# Designing a nanobody against a DUF2187 protein

The nanobody in this study covers a patch of β-strands and adjoining loops on a DUF2187 domain-containing protein from Ligilactobacillus. The surface combines aromatic and aliphatic side chains with accessible backbone groups and a few charges.

Target sequence: MKALDVYYLAFKDVTCVTVPSLKFKVGQKIKDSQGDIFEIKSLSTFSGLKARKDVVNLIVQGKFEGDTVNLVEL

Starting nanobody: QVQLVESGGGLVQAGGSLRLSCAASGLTVSTYALGWFRQAPGKEREFVAAILFFGILDYADSVKGRFTISRDNSKNTQYLQMNSLKPEDTAVYYCAADRFVSTSSGRSPVYWGQGTQVTVSS

Predicted complex (target, then binder):
């Protein structure tokens, strides 16, 4: 699926992948555009009066490349 | 033009407390991820605490329950409250600011302060 945003923080080497899906869970593995595999370490949702409820932020260790997110089947 | 200036370091007895400050200019702290790192002599720089995406707080296991990171947006300043200090907390402490960077937009640099010495005596 396409991510809405992909943000990288260099000082912690972590990426936030924002997706319009609530089906992801901590511990699942996702694949970026380069085929690299990342484990979902945490989830975060937006809050506030105008927050979208169908969007989740996936926090992964490392630099997730591109805007294509594929769930890795076990 | 971006400057981060640490203050509040010094010598303290084990079990004591210090509060480190990091005043920013040339950036707005509310739009950045913020953090503290430390480096003891002969060791690699290690992570201490951060305010990440969406206000998520993260701490190194060695400091959980003793250290608290916070931010005051009106003063453009981040803080590290250090309680129950131990000799192994002795290090130079650096504050950092890292901008959320879209991987399609390229990168901005991580900004670092000059460091402040914290020495914990037994």
């Amino acid at each position: 699926m396409k991510a809405l945003d992909v943000y990288y923080l260099a000082f912690k080497d972590v990426t936030c992948v924002t997706v319009p899906s609530l089906k992801f869970k901590v511990g699942q593995k996702i694949k970026d555009s380069q085929g690299d595999i990342f484990e979902i370490k945490s989830l975060s949702t937006f809050s506030g009066l105008k927050a979208r409820k169908d969007v989740v932020n996936l926090i992964v260790q490392g630099k997730f490349e591109g805007d294509t997110v594929n769930l890795v089947e076990l | 033009q971006v400057q981060l200036v640490e203050s509040g370091g010094g010598l303290v007895q084990a079990g004591g407390s210090l509060r480190l400050s990091c005043a920013a200019s040339g950036l707005t702290v509310s739009t950045y991820a913020l953090g503290w790192f430390r480096q003891a002599p002969g060791k690699e720089r290690e992570f201490v605490a951060a305010i990440l995406f969406f206000g998520i707080l993260d701490y190194a296991d060695s400091v959980k329950g003793r250290f608290t990171i916070s931010r005051d947006n009106s003063k453009n300043t981040q803080y590290l409250q250090m309680n129950s200090l131990k000799p192994e907390d002795t290090a130079v402490y650096y504050c950092a600011a890292d901008r959320f960077v879209s991987t399609s937009s390229g990168r901005s640099p991580v900004y670092w302060g000059q460091g402040t010495q914290v020495t914990v005596s037994s």

Numbering runs sequentially along each chain and follows no antibody scheme. Residues belong to the binder unless assigned to the target. All structures and binding changes here are computed, and none has been checked by experiment.

Initially, target F11 sits among A33, F37, A50, L52, A96, D98 and V110. F53 and F54 in CDR2 cover the area around target C16, while CDR3 pairs its backbone with target V6 and Y8. Each round modifies the reference, the best design so far.

## Round 1

L34→D/L52→I/A96→K alters three neighbours of target F11. L34 grazes it, A96 rests against it, and L52 spans target L9, F11 and K12. The variant is predicted to bind worse and cannot be placed reliably. Introducing two charges near a hydrophobic ring is a plausible cost.

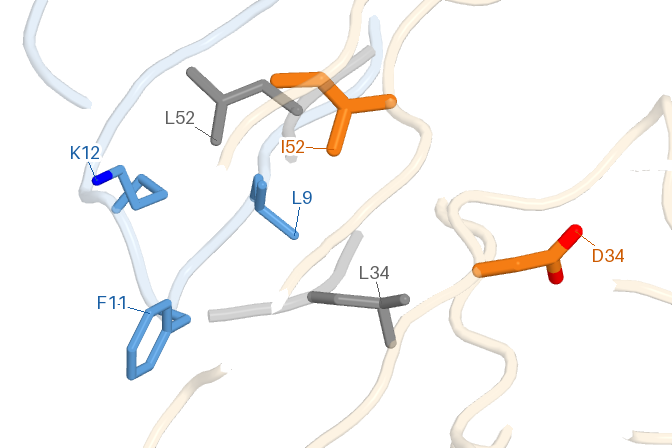
L52→I and L34→D near target L9, F11 and K12, with old side chains gray, new ones orange and target residues blue. Only one of the repeated predictions is pictured each time, with dashes for its possible hydrogen bonds; a bond that most other predictions lack is treated as absent in the text.

## Round 2

L52→F/D98→I changes two residues touching target L9 and F11, with D98 also hydrogen-bonding to the backbone of target A10 and F11. The predicted effect is negative. No dependable structure emerges, but isoleucine cannot make those side-chain hydrogen bonds, and phenylalanine may crowd the site.

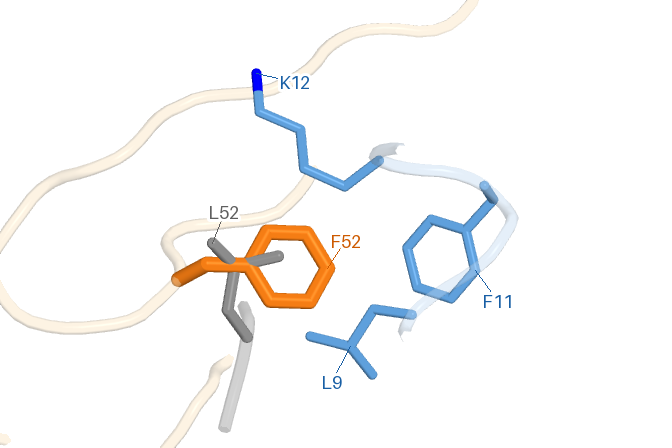
L52→F beside target L9, F11 and K12.

## Round 3

F53→V/T103→S shortens two side chains. F53 covers target L9, V14, T15, C16 and I59, while T103 touches target V6 and pairs with its backbone. Predicted affinity falls, and the binding geometry is uncertain. The starting design may have too little support elsewhere to spare this nonpolar surface.

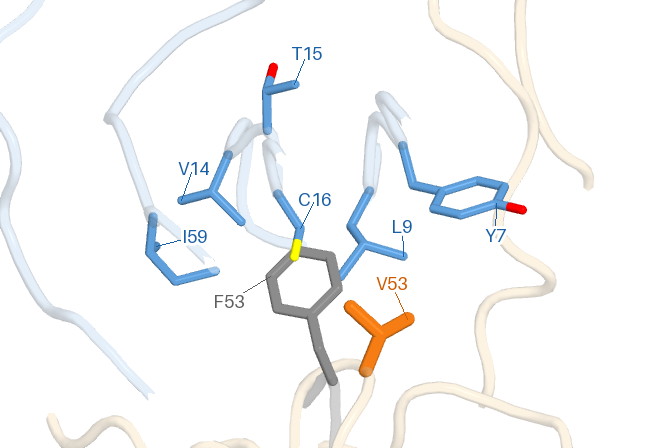
F53→V among target Y7, L9, V14, T15, C16 and I59.

## Round 4

L52→I/A96→V/D98→N replaces three contacts of target F11. Predicted binding is about the same, so the reference stays. All three still touch the ring, and N98 keeps the hydrogen bonds to the target loop, suggesting that these need no negative charge. S108 gains bonds to the backbone of target Y8 and A10, perhaps offsetting lost packing against target Y7, K12 and I59.

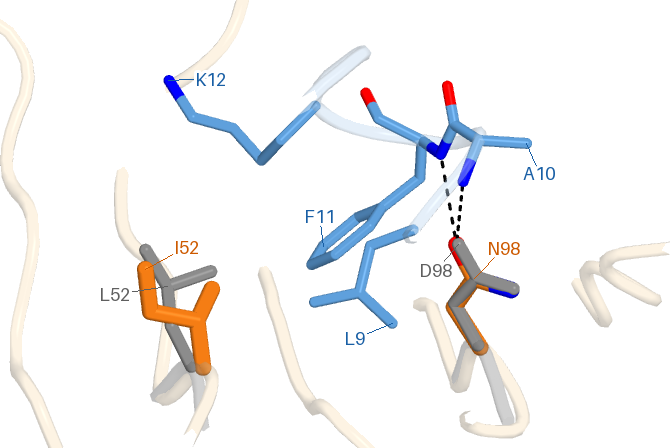
D98→N and L52→I along target L9, A10, F11 and K12.

## Round 5

In L34→A/L52→F/V110→I, the original residues all meet target F11, though L34 does so only marginally. The modelled interface deteriorates, leaving no trustworthy arrangement. Phenylalanine at 52 recurs from round 2, which fits crowding, but neither round isolates it.

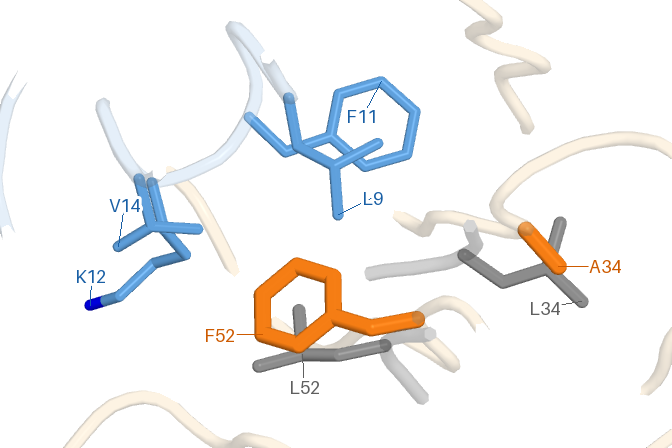
L52→F and L34→A near target L9, F11, K12 and V14.

## Round 6

F53→W/D98→I/F100→D affects the ring over target V14 and C16, the hydrogen bonds to target A10 and F11, and the ring against target Y7 and L9. The combination is predicted to impair binding. Its contacts are unresolved, but it puts a nonpolar group at a polar site and a charge at a nonpolar one, and either could be costly.

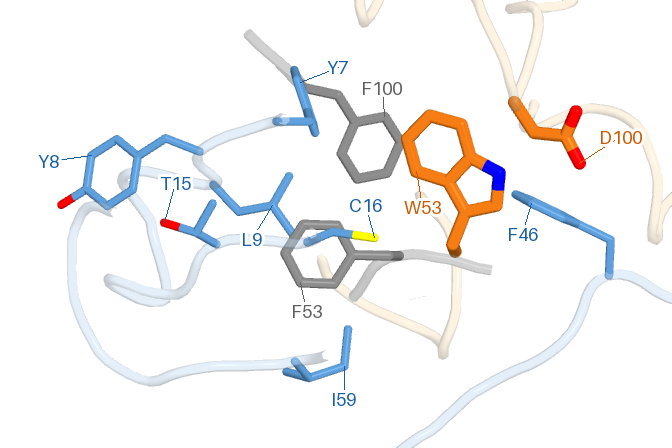
F53→W and F100→D with target residues including Y7, L9, C16 and I59.

## Round 7

L34→V/F54→Y/R99→V changes one substantial contact, that of F54 with target C16, F46 and N57. L34 only brushes target F11, as R99 does target Y8 and L9. Predicted affinity holds steady, and the reference is kept. Y54 has the same partners, so its hydroxyl appears tolerated. V34 remains peripheral, and V99 makes no lasting contact.

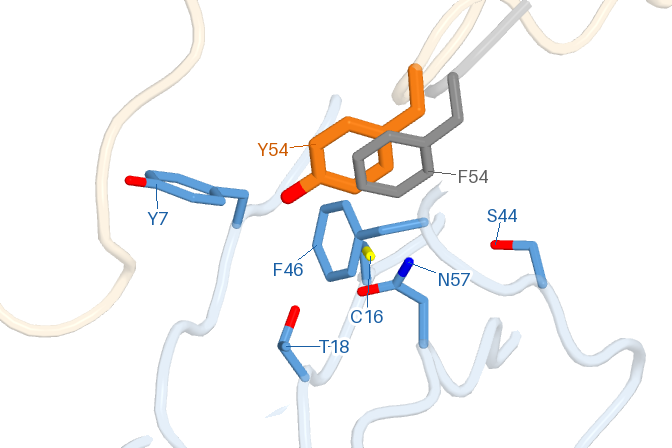
F54→Y with target residues including C16, F46 and N57.

## Round 8

A50→M/V101→F/S102→W enlarges three residues. A50 touches target F11, V101 pairs with the backbone of target Y8, and S102 skims target V6 and Y7. This design is predicted to bind worse, with no well-defined placement. The added bulk may obstruct the pocket or the strand pairing.

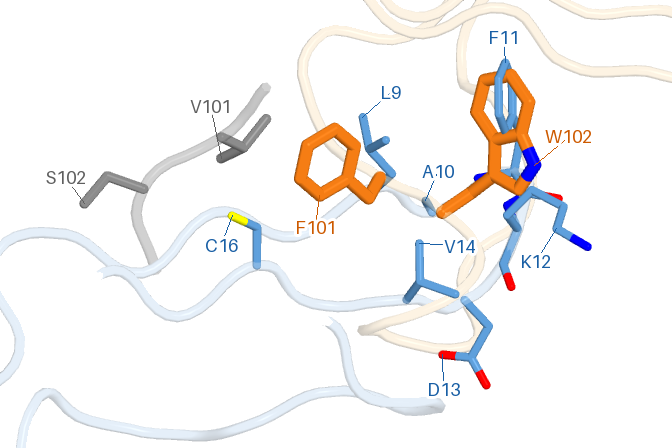
V101→F and S102→W overlaid on the reference pose, near target residues including L9, F11 and V14.

## Round 9

F53→L/F54→Y alters both CDR2 rings that meet target C16. The predicted effect is negative, and the new contacts cannot be assigned. Because Y54 is tolerated in round 7, leucine at 53 is the likelier cause in this background.

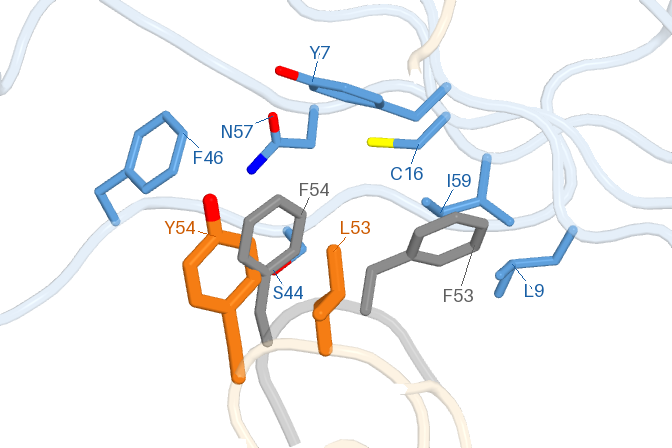
F54→Y and F53→L overlaid on the reference pose, near target residues including L9, C16, F46 and I59.

## Round 10

D58→E/D98→E/S102→R lengthens three side chains. D58 forms a salt bridge with target K12, D98 bonds to the backbone of target A10 and F11, and S102 scarcely reaches target V6 and Y7. The modelled interface improves, and this variant replaces the starting design as the reference.

Both glutamates preserve the earlier interactions, and E98 adds packing against target A10. R102 lies against target Y7 and forms a salt bridge with target D5, while T103 also reaches that tyrosine. These gains plausibly outweigh the loss of A96's contact and V101's backbone bond, although no substitution can be credited alone.

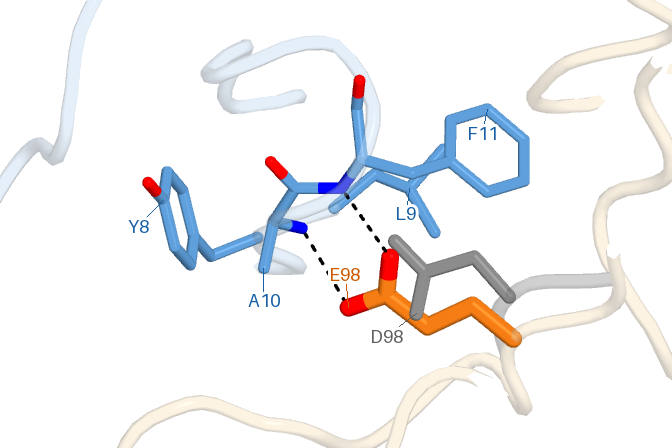
D98→E beside target Y8, L9, A10 and F11.

## Round 11

F54→Y/F100→Y/T103→S involves the ring against target C16, F46 and N57, the ring on target L9, and the threonine along target V6 to Y8. The predicted effect is neutral, so none is carried forward. Y54 keeps its partners, and Y100 adds target Y7. S103 trades some packing for hydrogen bonds with target K63 and F64, and V101 regains its backbone bond. The contacts do not explain the lack of a net gain.

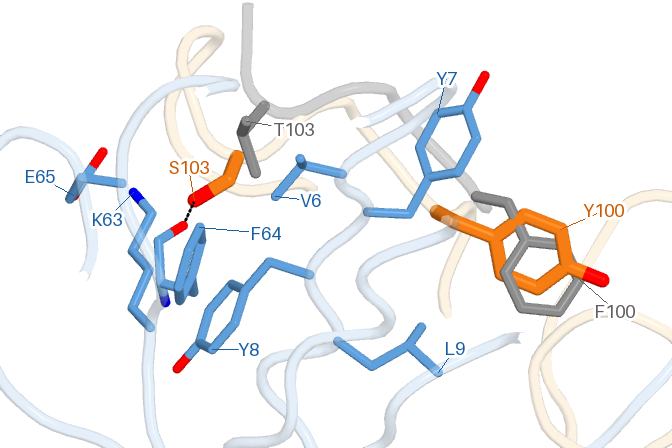
T103→S and F100→Y with target residues including V6, Y7, L9, K63 and F64.

## Round 12

A33→V/T103→M adds bulk where A33 meets target L9 and F11 and where T103 follows target V6 to Y8. Predicted affinity falls sharply. The complex cannot be modelled with confidence, but one or both sites probably lack room for a larger side chain.

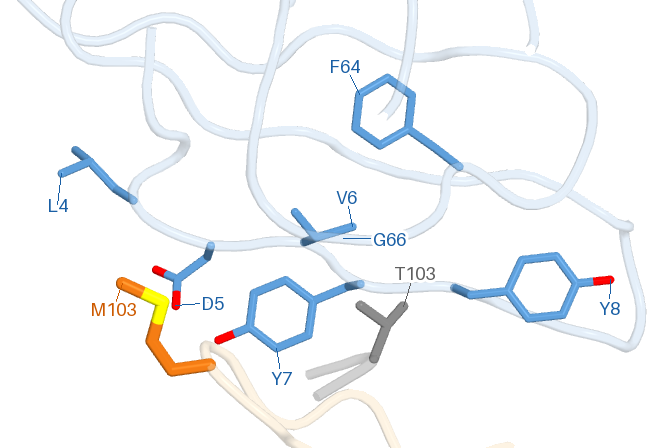
T103→M overlaid on the reference pose, near target residues including V6, Y7, Y8 and F64.

## Round 13

G35→Y/F53→Y introduces two tyrosines. G35 lies just within reach of target F11, and F53 now covers target Y7, L9, V14, T15, C16 and I59. The variant is predicted to bind far worse and finds no convincing orientation. A ring at 35 may take space needed by target F11, and the hydroxyl at 53 may suit its largely nonpolar surroundings poorly.

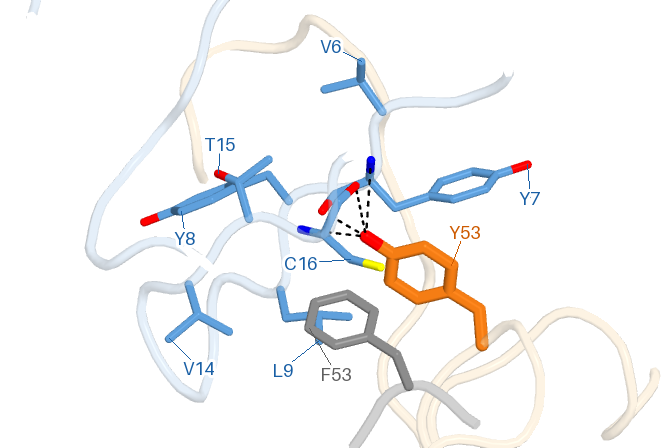
F53→Y with target residues including Y7, L9, V14 and C16.

## Round 14

F100→L/S105→E replaces a ring touching target L9 and a serine with no persistent partner. Predicted affinity rises, and both substitutions enter the reference. L100 contacts target Y7 instead, F54 also reaches that ring, and T103 adds a hydrogen bond to the backbone of target V6. A closer fit along this strand may be responsible. E105 stays free of the target, though an indirect contribution is possible.

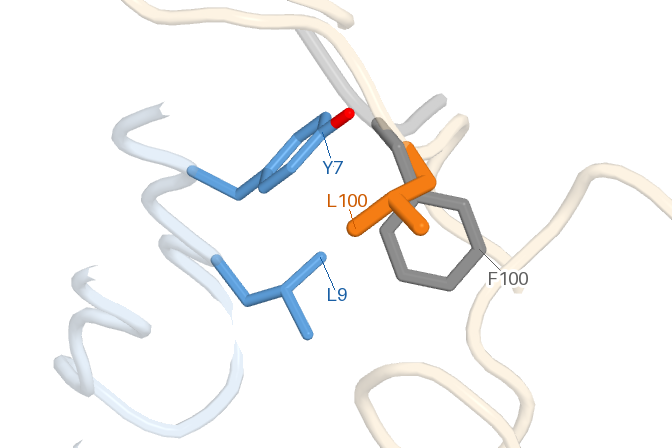
F100→L beside target Y7 and L9.

## Round 15

L52→V/F53→W/T103→P changes the leucine on target L9, F11 and K12, the ring over target C16 and its neighbours, and the threonine bonded to target V6. The modelled interface deteriorates greatly.

V52 retains only target L9, W53 loses target Y7, and P103 touches target V6 without hydrogen bonds. I56 also loses contact with target S44 and I59. Proline has neither a backbone NH nor a hydroxyl, so broken strand pairing is a likely cause, alongside reduced cover for target F11.

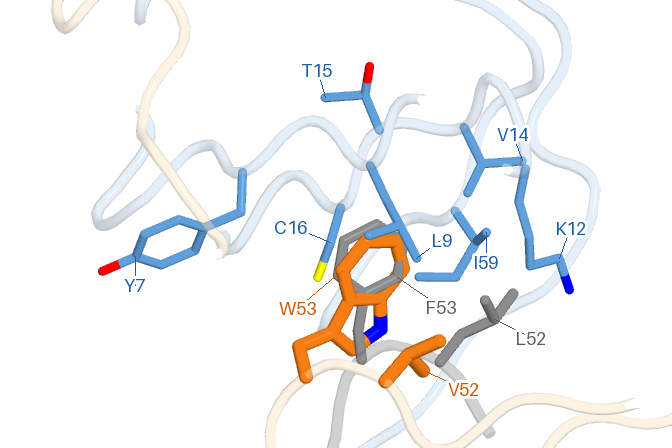
F53→W and L52→V with target residues including Y7, L9, K12 and C16.

## Round 16

F53→V/T103→S/R107→D combines the pair from round 3, at the contacts with target C16 and V6, with a charge reversal. R107 sits close to the similarly positive target K63. The variant is predicted to bind better and becomes the reference.

D107 forms a salt bridge with target K63. S103 keeps the bonds to target V6 and adds one to the backbone of target Y8, while V53 touches only target Y7 and C16. E58 gains a hydrogen bond to target S42. Turning repulsion into attraction is a reasonable explanation, but the reference has also changed since round 3, so the effect of D107 is not isolated.

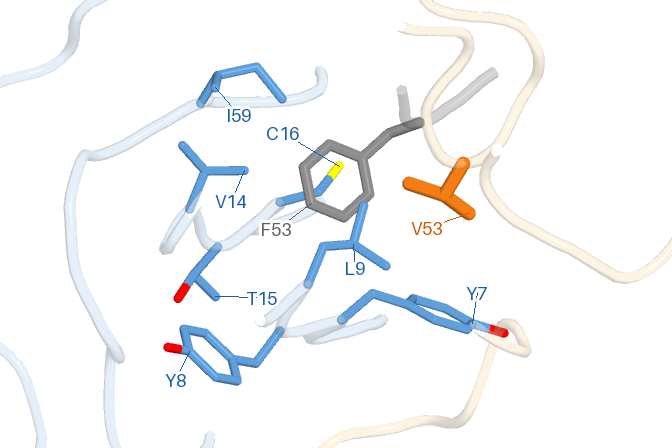
F53→V with target residues including Y7, L9, C16 and I59.

## Round 17

F54→G/V101→S/R102→S trims three residues. F54 covers target Y7, C16, F46 and N57, and V101 lightly touches target Y7 and Y8. R102 pairs with target D5 and rests on target Y7. The predicted effect is strongly negative, with no reliable complex. Removing both a broad aromatic contact and a salt bridge probably accounts for much of this.

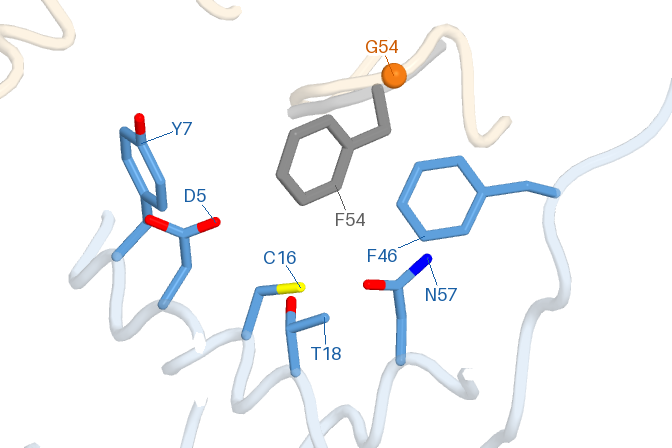
F54→G overlaid on the reference pose, near target residues including Y7, C16, F46 and N57.

## The final design and the target's preferences

The best design comes from round 16 and carries F53→V/D58→E/D98→E/F100→L/S102→R/T103→S/S105→E/R107→D. It is predicted to bind far better than the start, with moderate confidence in the modelled interface.

Final nanobody: QVQLVESGGGLVQAGGSLRLSCAASGLTVSTYALGWFRQAPGKEREFVAAILVFGILEYADSVKGRFTISRDNSKNTQYLQMNSLKPEDTAVYYCAAERLVRSSEGDSPVYWGQGTQVTVSS

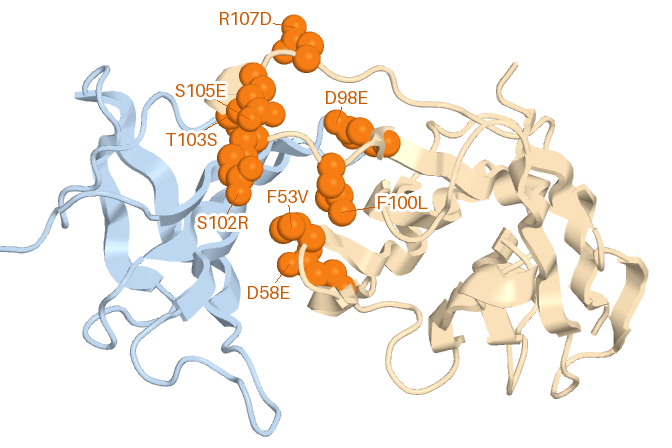
The final complex, with the target pale blue, the binder pale orange and side chains that differ from the start as orange spheres.

The predictions favor a hydrophobic pocket for target F11, with small residues at 33, 50 and 96 alongside F37, L52 and V110. Position 98 suits a hydrogen-bond acceptor facing the backbone of target A10 and F11. An aromatic ring at 54 and leucine at 100 cover target Y7, while serine or threonine at 103 pairs with target V6. Position 53 accommodates phenylalanine or, depending on the other substitutions, valine.

Around this core, the models favor complementary charges: E58 for target K12, R102 for target D5 and D107 for target K63. They disfavor designs that add charge or large side chains inside the pocket, put isoleucine at 98, place proline or methionine at 103, or strip F54 and R102 together. Because every round combines substitutions, these preferences for individual positions remain inferences.